Side-chain changes in a nanobody designed against UPF0235 protein AUJ68_02395

The target is UPF0235 protein AUJ68_02395 from Candidatus Woesearchaeota, possibly a single domain of it.

Target sequence: MAKLSGRRFAIMARPGASKTMLLGYDEARKAFRVAIAAPPDKGKANVELEQFLSKFLGAKVRVVAGASSRKKMLELSG

Starting nanobody, numbered sequentially along the chain: QVQLQESGGGLVQAGGSLRLSCAASGQTNRYESQGWFRQAPGKEREFVALILVTELITYYADSVQGRFTISRDNAETTVYLQMNSLKPEDTAVYYCAAVNWQYMEVADAWVYWGQGTQVTVSS

Predicted starting complex, target first:
Amino acid sequence: MAKLSGRRFAIMARPGASKTMLLGYDEARKAFRVAIAAPPDKGKANVELEQFLSKFLGAKVRVVAGASSRKKMLELSG
Amino acid sequence: QVQLQESGGGLVQAGGSLRLSCAASGQTNRYESQGWFRQAPGKEREFVALILVTELITYYADSVQGRFTISRDNAETTVYLQMNSLKPEDTAVYYCAAVNWQYMEVADAWVYWGQGTQVTVSS
């Protein structure tokens, strides 16, 4: 739907975790903290993150900025 | 916008139970999830539980899995957190949260927070 399409939000990623899960909220960065159960390979961590958040939000999301950084920008592709 | 009001906090002995409530008002049909985070002094605000408002699917932090139950009243926009088998490490201010994708016109403001309710678990 157009009203959800292109909306963006930030997360703080913690890759190399044993389980993908929501950890908390980073007040200074206005971003949710997310643990990612994926190897240090940055491409695999981003795929795992996208899959987790798509299930969590009930909508398709993609990493659109910060693919190789801890602070990542995601976009709903509704 | 969305306003959130928590209630039900207090002092309880370890092993005891408490039930928190979070009433949402304003544009309450425009968020996809509602839930709870908590913050102890000197620590980061951590995730506790979340419920998807349409599918009623629940998510819990590992530290509370099996002890806490989040639920939502279908007739009201109120979310509850039943906290059983409480431990001193559950001591924190508990914040209600609503995730609002439909109102993310400001890039950094995609979540609404309540004012918080104190939960203290004594040993």
């Amino acid at each position: 739907m157009a009203k959800l399409s292109g909306r963006r939000f930030a997360i703080m990623a913690r890759p190399g975790a044993s389980k993908t899960m929501l950890l908390g909220y980073d007040e200074a960065r206005k971003a949710f903290r997310v643990a990612i159960a994926a190897p240090p390979d940055k491409g695999k961590a981003n795929v795992e993150l996208e899959q987790f958040l798509s299930k969590f939000l009930g909508a398709k999301v993609r990493v659109v900025a910060g693919a190789s950084s801890r602070k990542k920008m995601l976009e709903l592709s509704g | 916008q969305v306003q959130l009001q928590e209630s039900g906090g207090g002092l309880v002995q370890a092993g005891g139970s408490l039930r928190l409530s979070c009433a949402a008002s304003g544009q309450t049909n425009r968020y996809e999830s509602q839930g709870w985070f908590r913050q102890a002094p000197g620590k980061e605000r951590e995730f506790v539980a979340l419920i998807l408002v349409t599918e009623l699917i629940t998510y819990y932090a590992d530290s509370v899995q099996g002890r806490f139950t989040i639920s939502r009243d279908n007739a009201e926009t109120t979310v509850y957190l039943q906290m059983n088998s409480l431990k001193p490490e559950d001591t924190a201010v508990y914040y209600c949260a609503a995730v609002n994708w439909q109102y993310m016109e400001v890039a950094d403001a995609w979540v609404y927070w309540g004012q918080g309710t104190q939960v203290t678990v004594s040993s």

All structures and binding effects described here are computed, not measured.

The first candidate changes the binder by p.Tyr59Asp and p.Tyr103Glu, and predicted binding is much weaker than for the starting design. Tyr59 in CDR2 rests against target Phe56, while Tyr103 in CDR3 only grazes target Arg7. The candidate has no reliable pose, but replacing a ring with a carboxylate beside Phe56 is a plausible cause.

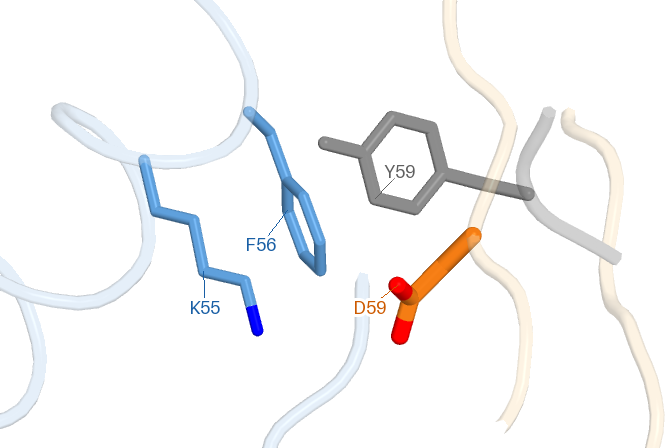
Binder p.Tyr59Asp near target Lys55 and Phe56, with the old side chain gray, the new one orange and target residues blue. In every panel, a dashed line is a polar contact in that particular model; the discussion ignores those that don't recur across predictions.

The CDR3 pair p.Val99Phe and p.Trp110Tyr makes the starting design bind worse in the model. Phe99 reaches target Phe32 more fully, and Tyr110 keeps the tryptophan's contacts with target Phe9 and Phe32. Framework Phe37 loses target Tyr25, although binder Tyr59 gains a hydrogen bond. These mixed shifts do not clearly explain the decline.

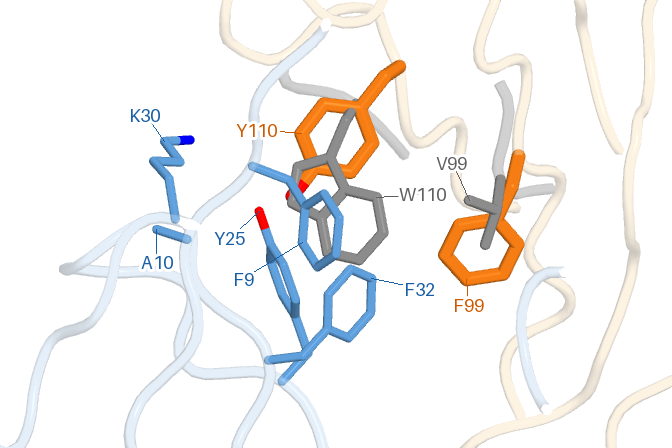
Binder p.Trp110Tyr and p.Val99Phe near target Phe9, Tyr25 and Phe32.

Combining p.Tyr59Leu with p.Trp101Phe produces far weaker predicted binding. Trp101 in CDR3 lies on a hydrophobic patch formed by target Phe9, Leu57 and Leu76. Both replacements are nonpolar, yet no dependable pose emerges, suggesting that hydrophobicity alone is insufficient at one or both sites.

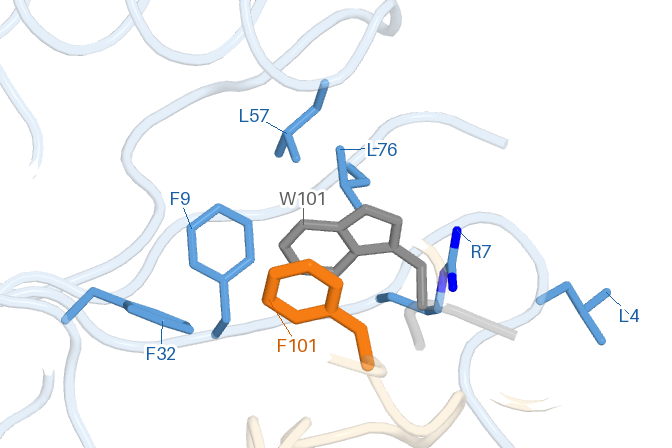
Binder p.Trp101Phe near target Phe9, Leu57 and Leu76.

Once p.Trp101Leu and p.Tyr103Asp are made, the binder is expected to grip more tightly than the starting design. Leu101 contacts target Leu4, Leu57 and Leu76, and its backbone hydrogen-bonds to target Arg7, which Asp103 still only brushes. Binder Gln102, Met104 and Glu105 gain contacts with target Leu4, Leu76 and Arg7, respectively, so the smaller side chains may let CDR3 settle closer. This candidate becomes the current lead.

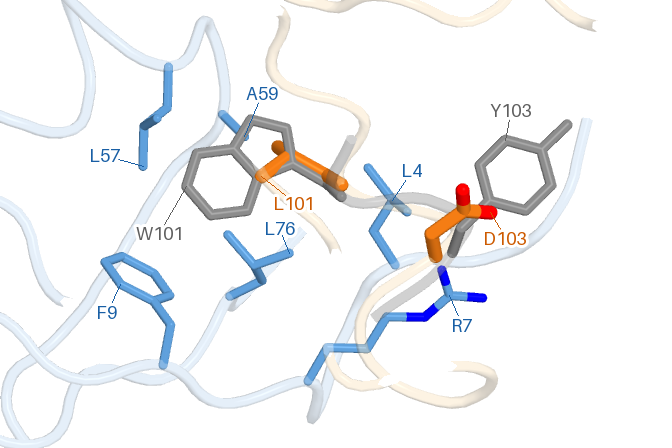
Binder p.Trp101Leu and p.Tyr103Asp near target Leu4, Arg7, Leu57 and Leu76.

For p.Leu50Ala, p.Tyr59Ala and p.Leu101Phe together, the prediction is sharply reduced binding. In the current lead, CDR2 residues Leu50 and Tyr59 both cover target Phe56, and alanines probably leave that ring exposed. Without a trustworthy pose, this cannot be separated from the effect of Phe101.

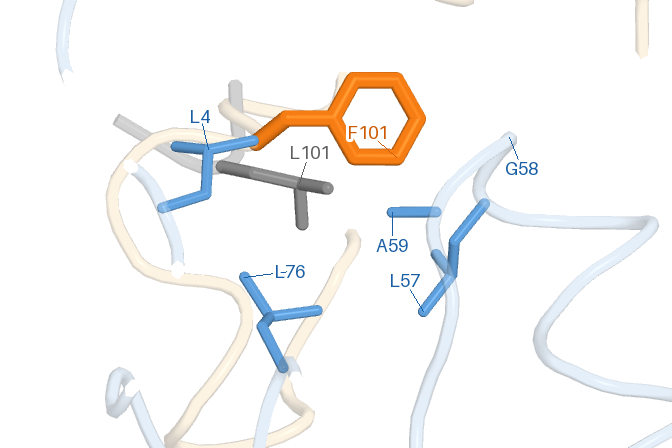
Binder p.Leu101Phe, overlaid on the earlier pose, near target Leu4, Leu57 and Leu76.

With p.Leu50Ser and p.Leu101Tyr in place, computed binding is much weaker than for the current lead. The pose is again uncertain. Serine offers little nonpolar surface to target Phe56, and tyrosine may fit poorly among the target leucines, although the larger tryptophan is accommodated there in the starting design.

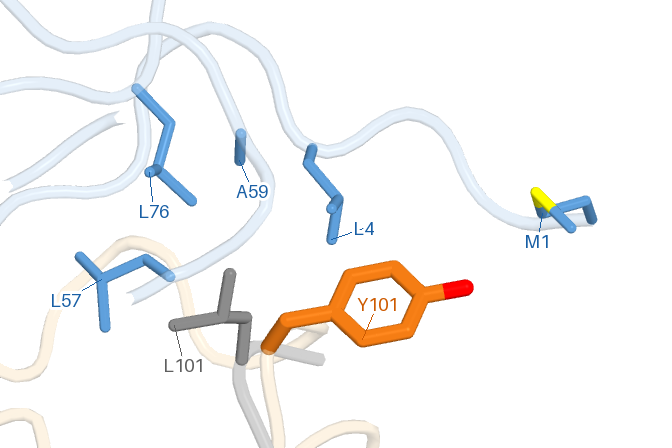
Binder p.Leu101Tyr, overlaid on the earlier pose, near target Leu4, Leu57 and Leu76.

Introducing p.Glu32His and p.Leu52Arg makes the binder engage the target better in the model. Both original residues, in CDR1 and CDR2, make only marginal contact. His32 now lies against target Leu57 and hydrogen-bonds to its backbone, while Arg52 bonds to the backbone of target Lys55 and Phe56. These residues end a helix, where free carbonyls typically welcome donors. That gain appears to outweigh a lost salt bridge between binder Glu105 and target Arg7, and both changes join the current lead.

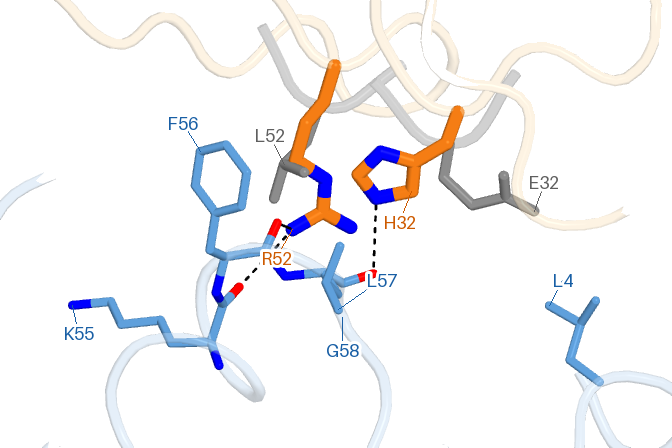
Binder p.Leu52Arg and p.Glu32His near target Lys55, Phe56 and Leu57.

The pair p.Arg52His and p.Asp103Tyr yields far weaker predicted binding. The shorter His52 keeps the backbone bond to target Phe56 but loses the one to Lys55. Tyr103, like the aspartate, hardly meets target Arg7. The contacts account only partly for so large a drop.

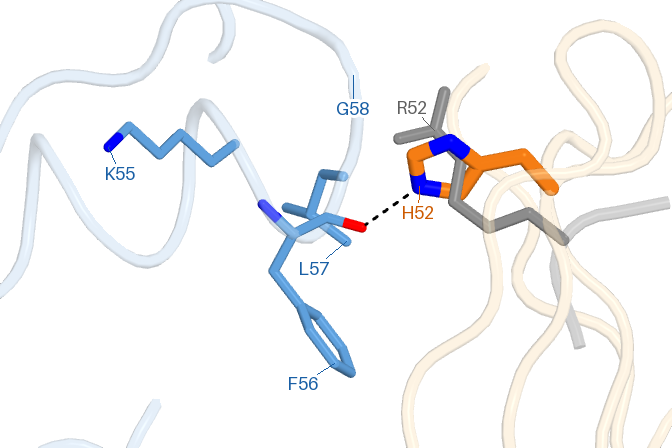
Binder p.Arg52His near target Lys55 and Phe56.

Once p.Arg52Lys, p.Asp108Gly and p.Ala109Glu are made, the modelled grip is tighter than the current lead's. Lys52 retains both backbone bonds and also leans on target Phe56, as does binder His32. In CDR3, Gly108 gives up a faint contact with target Lys30, while Glu109 forms a salt bridge to it that alanine cannot. Binder Leu101 loses its bond to target Arg7. The three changes share the credit and enter the current lead.

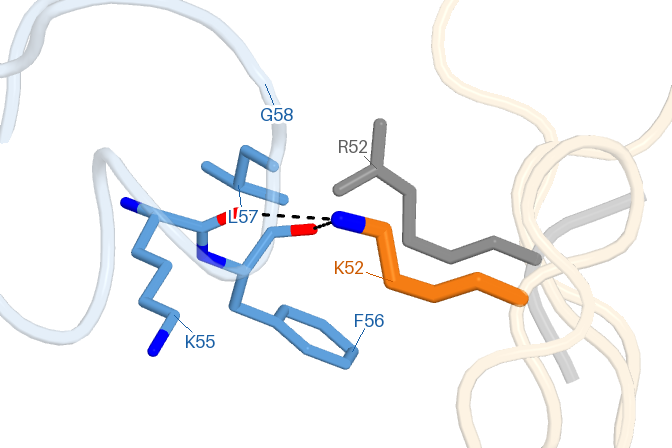
Binder p.Arg52Lys near target Lys55 and Phe56.

For p.Leu101Asp with p.Gly108Gln, the prediction is a steep loss of binding, with no credible pose. Gly108 has no stable target contact, whereas Leu101 sits against target Leu4 and Leu57. A charge placed between those leucines is the likelier cause.

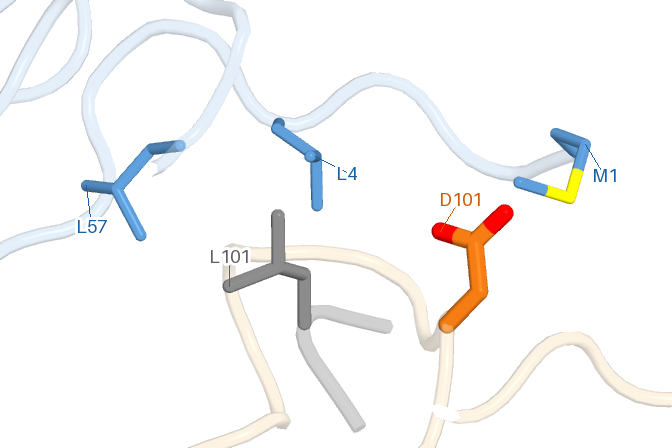
Binder p.Leu101Asp, overlaid on the earlier pose, near target Met1, Leu4 and Leu57.

With p.Arg30Asp and p.Met104Val in place, predicted binding is weaker than for the current lead. Arg30 in CDR1 has only a slight contact with target Met1 to lose. Met104, however, spans target Arg7, Phe9 and Leu76, and the short, branched valine holds none of them. Binder Glu105 also releases target Arg7 and Arg8, suggesting that methionine anchors this stretch of CDR3.

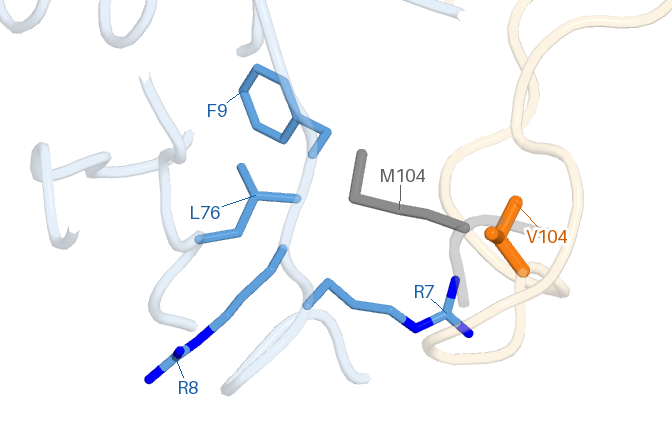
Binder p.Met104Val near target Arg7, Phe9 and Leu76.

Together, p.Arg30His, p.Leu101Arg and p.Val111Ala make the candidate bind far worse in the model. No pose can be assigned with confidence. Arginine brings charge to the target's leucine patch, and alanine trims a CDR3 side chain that contacts target Tyr25 and Phe32. Either could be responsible.

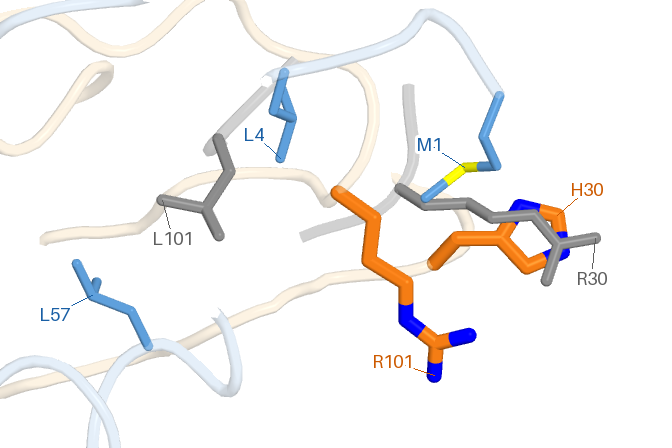
Binder p.Leu101Arg and p.Arg30His, overlaid on the earlier pose, near target Met1, Leu4 and Leu57.

The combination of p.Tyr59Phe, p.Glu105Leu and p.Glu109Thr produces weaker computed binding. Phe59 preserves the contact with target Phe56. Leu105 loses the glutamate's hold on target Arg7 and Arg8, and Thr109 loses the salt bridge to target Lys30. Removing two acids from this basic surface probably explains the decline.

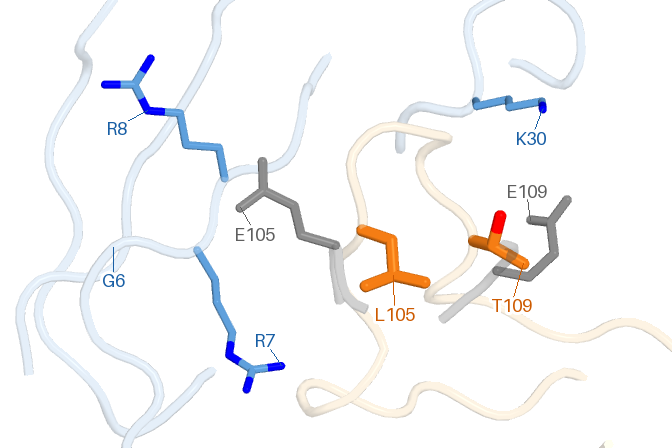
Binder p.Glu105Leu and p.Glu109Thr near target Arg7, Arg8 and Lys30.

Once p.Glu105Ser and p.Val106Pro are made, the binder is expected to grip about as tightly as the current lead. Ser105 forms a backbone-to-backbone bond with target Arg8, and Pro106 rests on target Arg8 and Met73, where valine only skims Arg7. These gains may offset the loss of glutamate contacts, including binder Glu109's bridge to target Lys30. The current lead is kept.

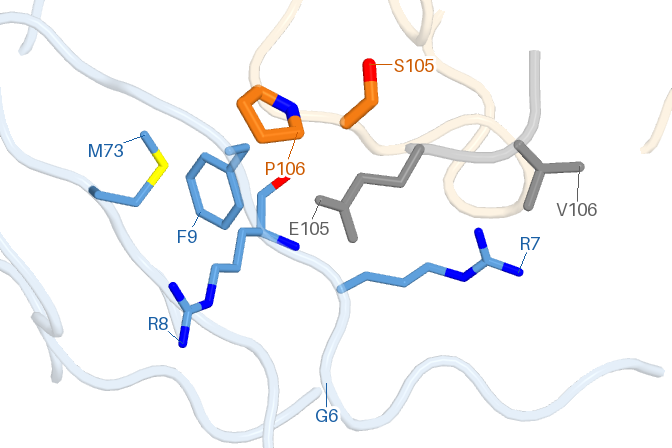
Binder p.Glu105Ser and p.Val106Pro near target Arg7, Arg8 and Met73.

For p.Tyr59Lys with p.Met104Phe, the prediction is greatly reduced binding. Lys59 leaves target Phe56, and Phe104 keeps target Arg7 but loses Phe9 and Leu76. The pose shifts, and binder Asp62 and Gln102 also lose contacts. A rigid ring may be unable to follow methionine's path, though the lysine could equally drive the shift.

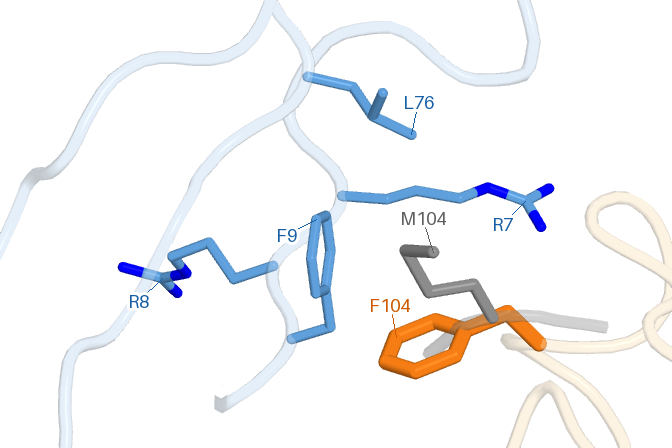
Binder p.Met104Phe near target Arg7, Phe9 and Leu76.

With p.His32Arg and p.Glu109Arg in place, modelled binding is weaker than for the current lead. Arg32 bonds to the backbone of target Gly58 but abandons Phe56 and Leu57, and binder Lys52 and Tyr59 also lose Phe56. Arg109 replaces the salt bridge to target Lys30 with a probably repulsive like charge. A regained bridge from binder Glu105 to target Arg7 apparently does not compensate.

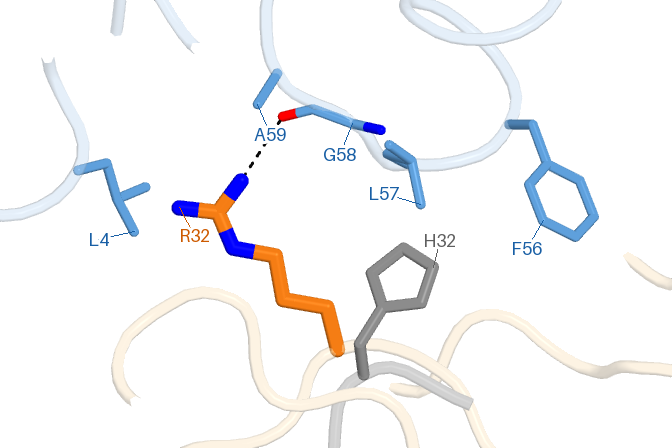
Binder p.His32Arg near target Phe56, Leu57 and Gly58.

The best design overall carries p.Glu32His, p.Leu52Lys, p.Trp101Leu, p.Tyr103Asp, p.Asp108Gly and p.Ala109Glu. It has a confidently modelled interface and is predicted to bind far better than the starting design.

Final sequence: QVQLQESGGGLVQAGGSLRLSCAASGQTNRYHSQGWFRQAPGKEREFVALIKVTELITYYADSVQGRFTISRDNAETTVYLQMNSLKPEDTAVYYCAAVNLQDMEVAGEWVYWGQGTQVTVSS

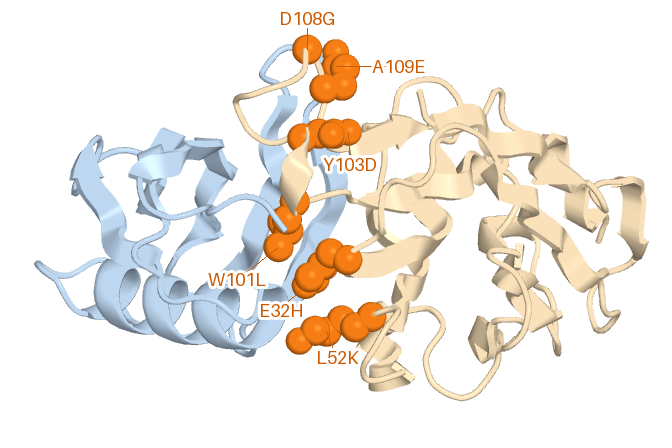
The final complex, with the target pale blue, the binder pale orange and side chains that differ from the start as orange spheres.

The predictions favor a binder that covers the target's nonpolar patches and pairs with the backbone and charges around them. At the helix end, target Phe56 and Leu57 suit binder Leu50, an aromatic ring at 59, and the donors His32 and Lys52. Target Leu4 and Leu57 suit leucine at binder position 101, while flexible Met104 reaches target Phe9 and Leu76. Acids at binder positions 105 and 109 complement target Arg7, Arg8 and Lys30, although Ser105 with Pro106 does about as well.

Binder Phe37, Trp110, Val111 and Trp113 cover the strand surface around target Tyr25 and Phe32. Framework Arg45 and Phe47 pair with the target backbone, and Glu44, Arg45 and Asp62 form salt bridges with target Arg33, Glu27 and Lys19, respectively. These framework positions are never varied, so their importance is inferred from contacts alone.

The predictions disfavor small residues at binder position 50, nonaromatic ones at 59, charge, phenylalanine or tyrosine at 101, valine or phenylalanine at 104, and a positive charge facing target Lys30. Because every candidate combines changes, each of these preferences remains an inference.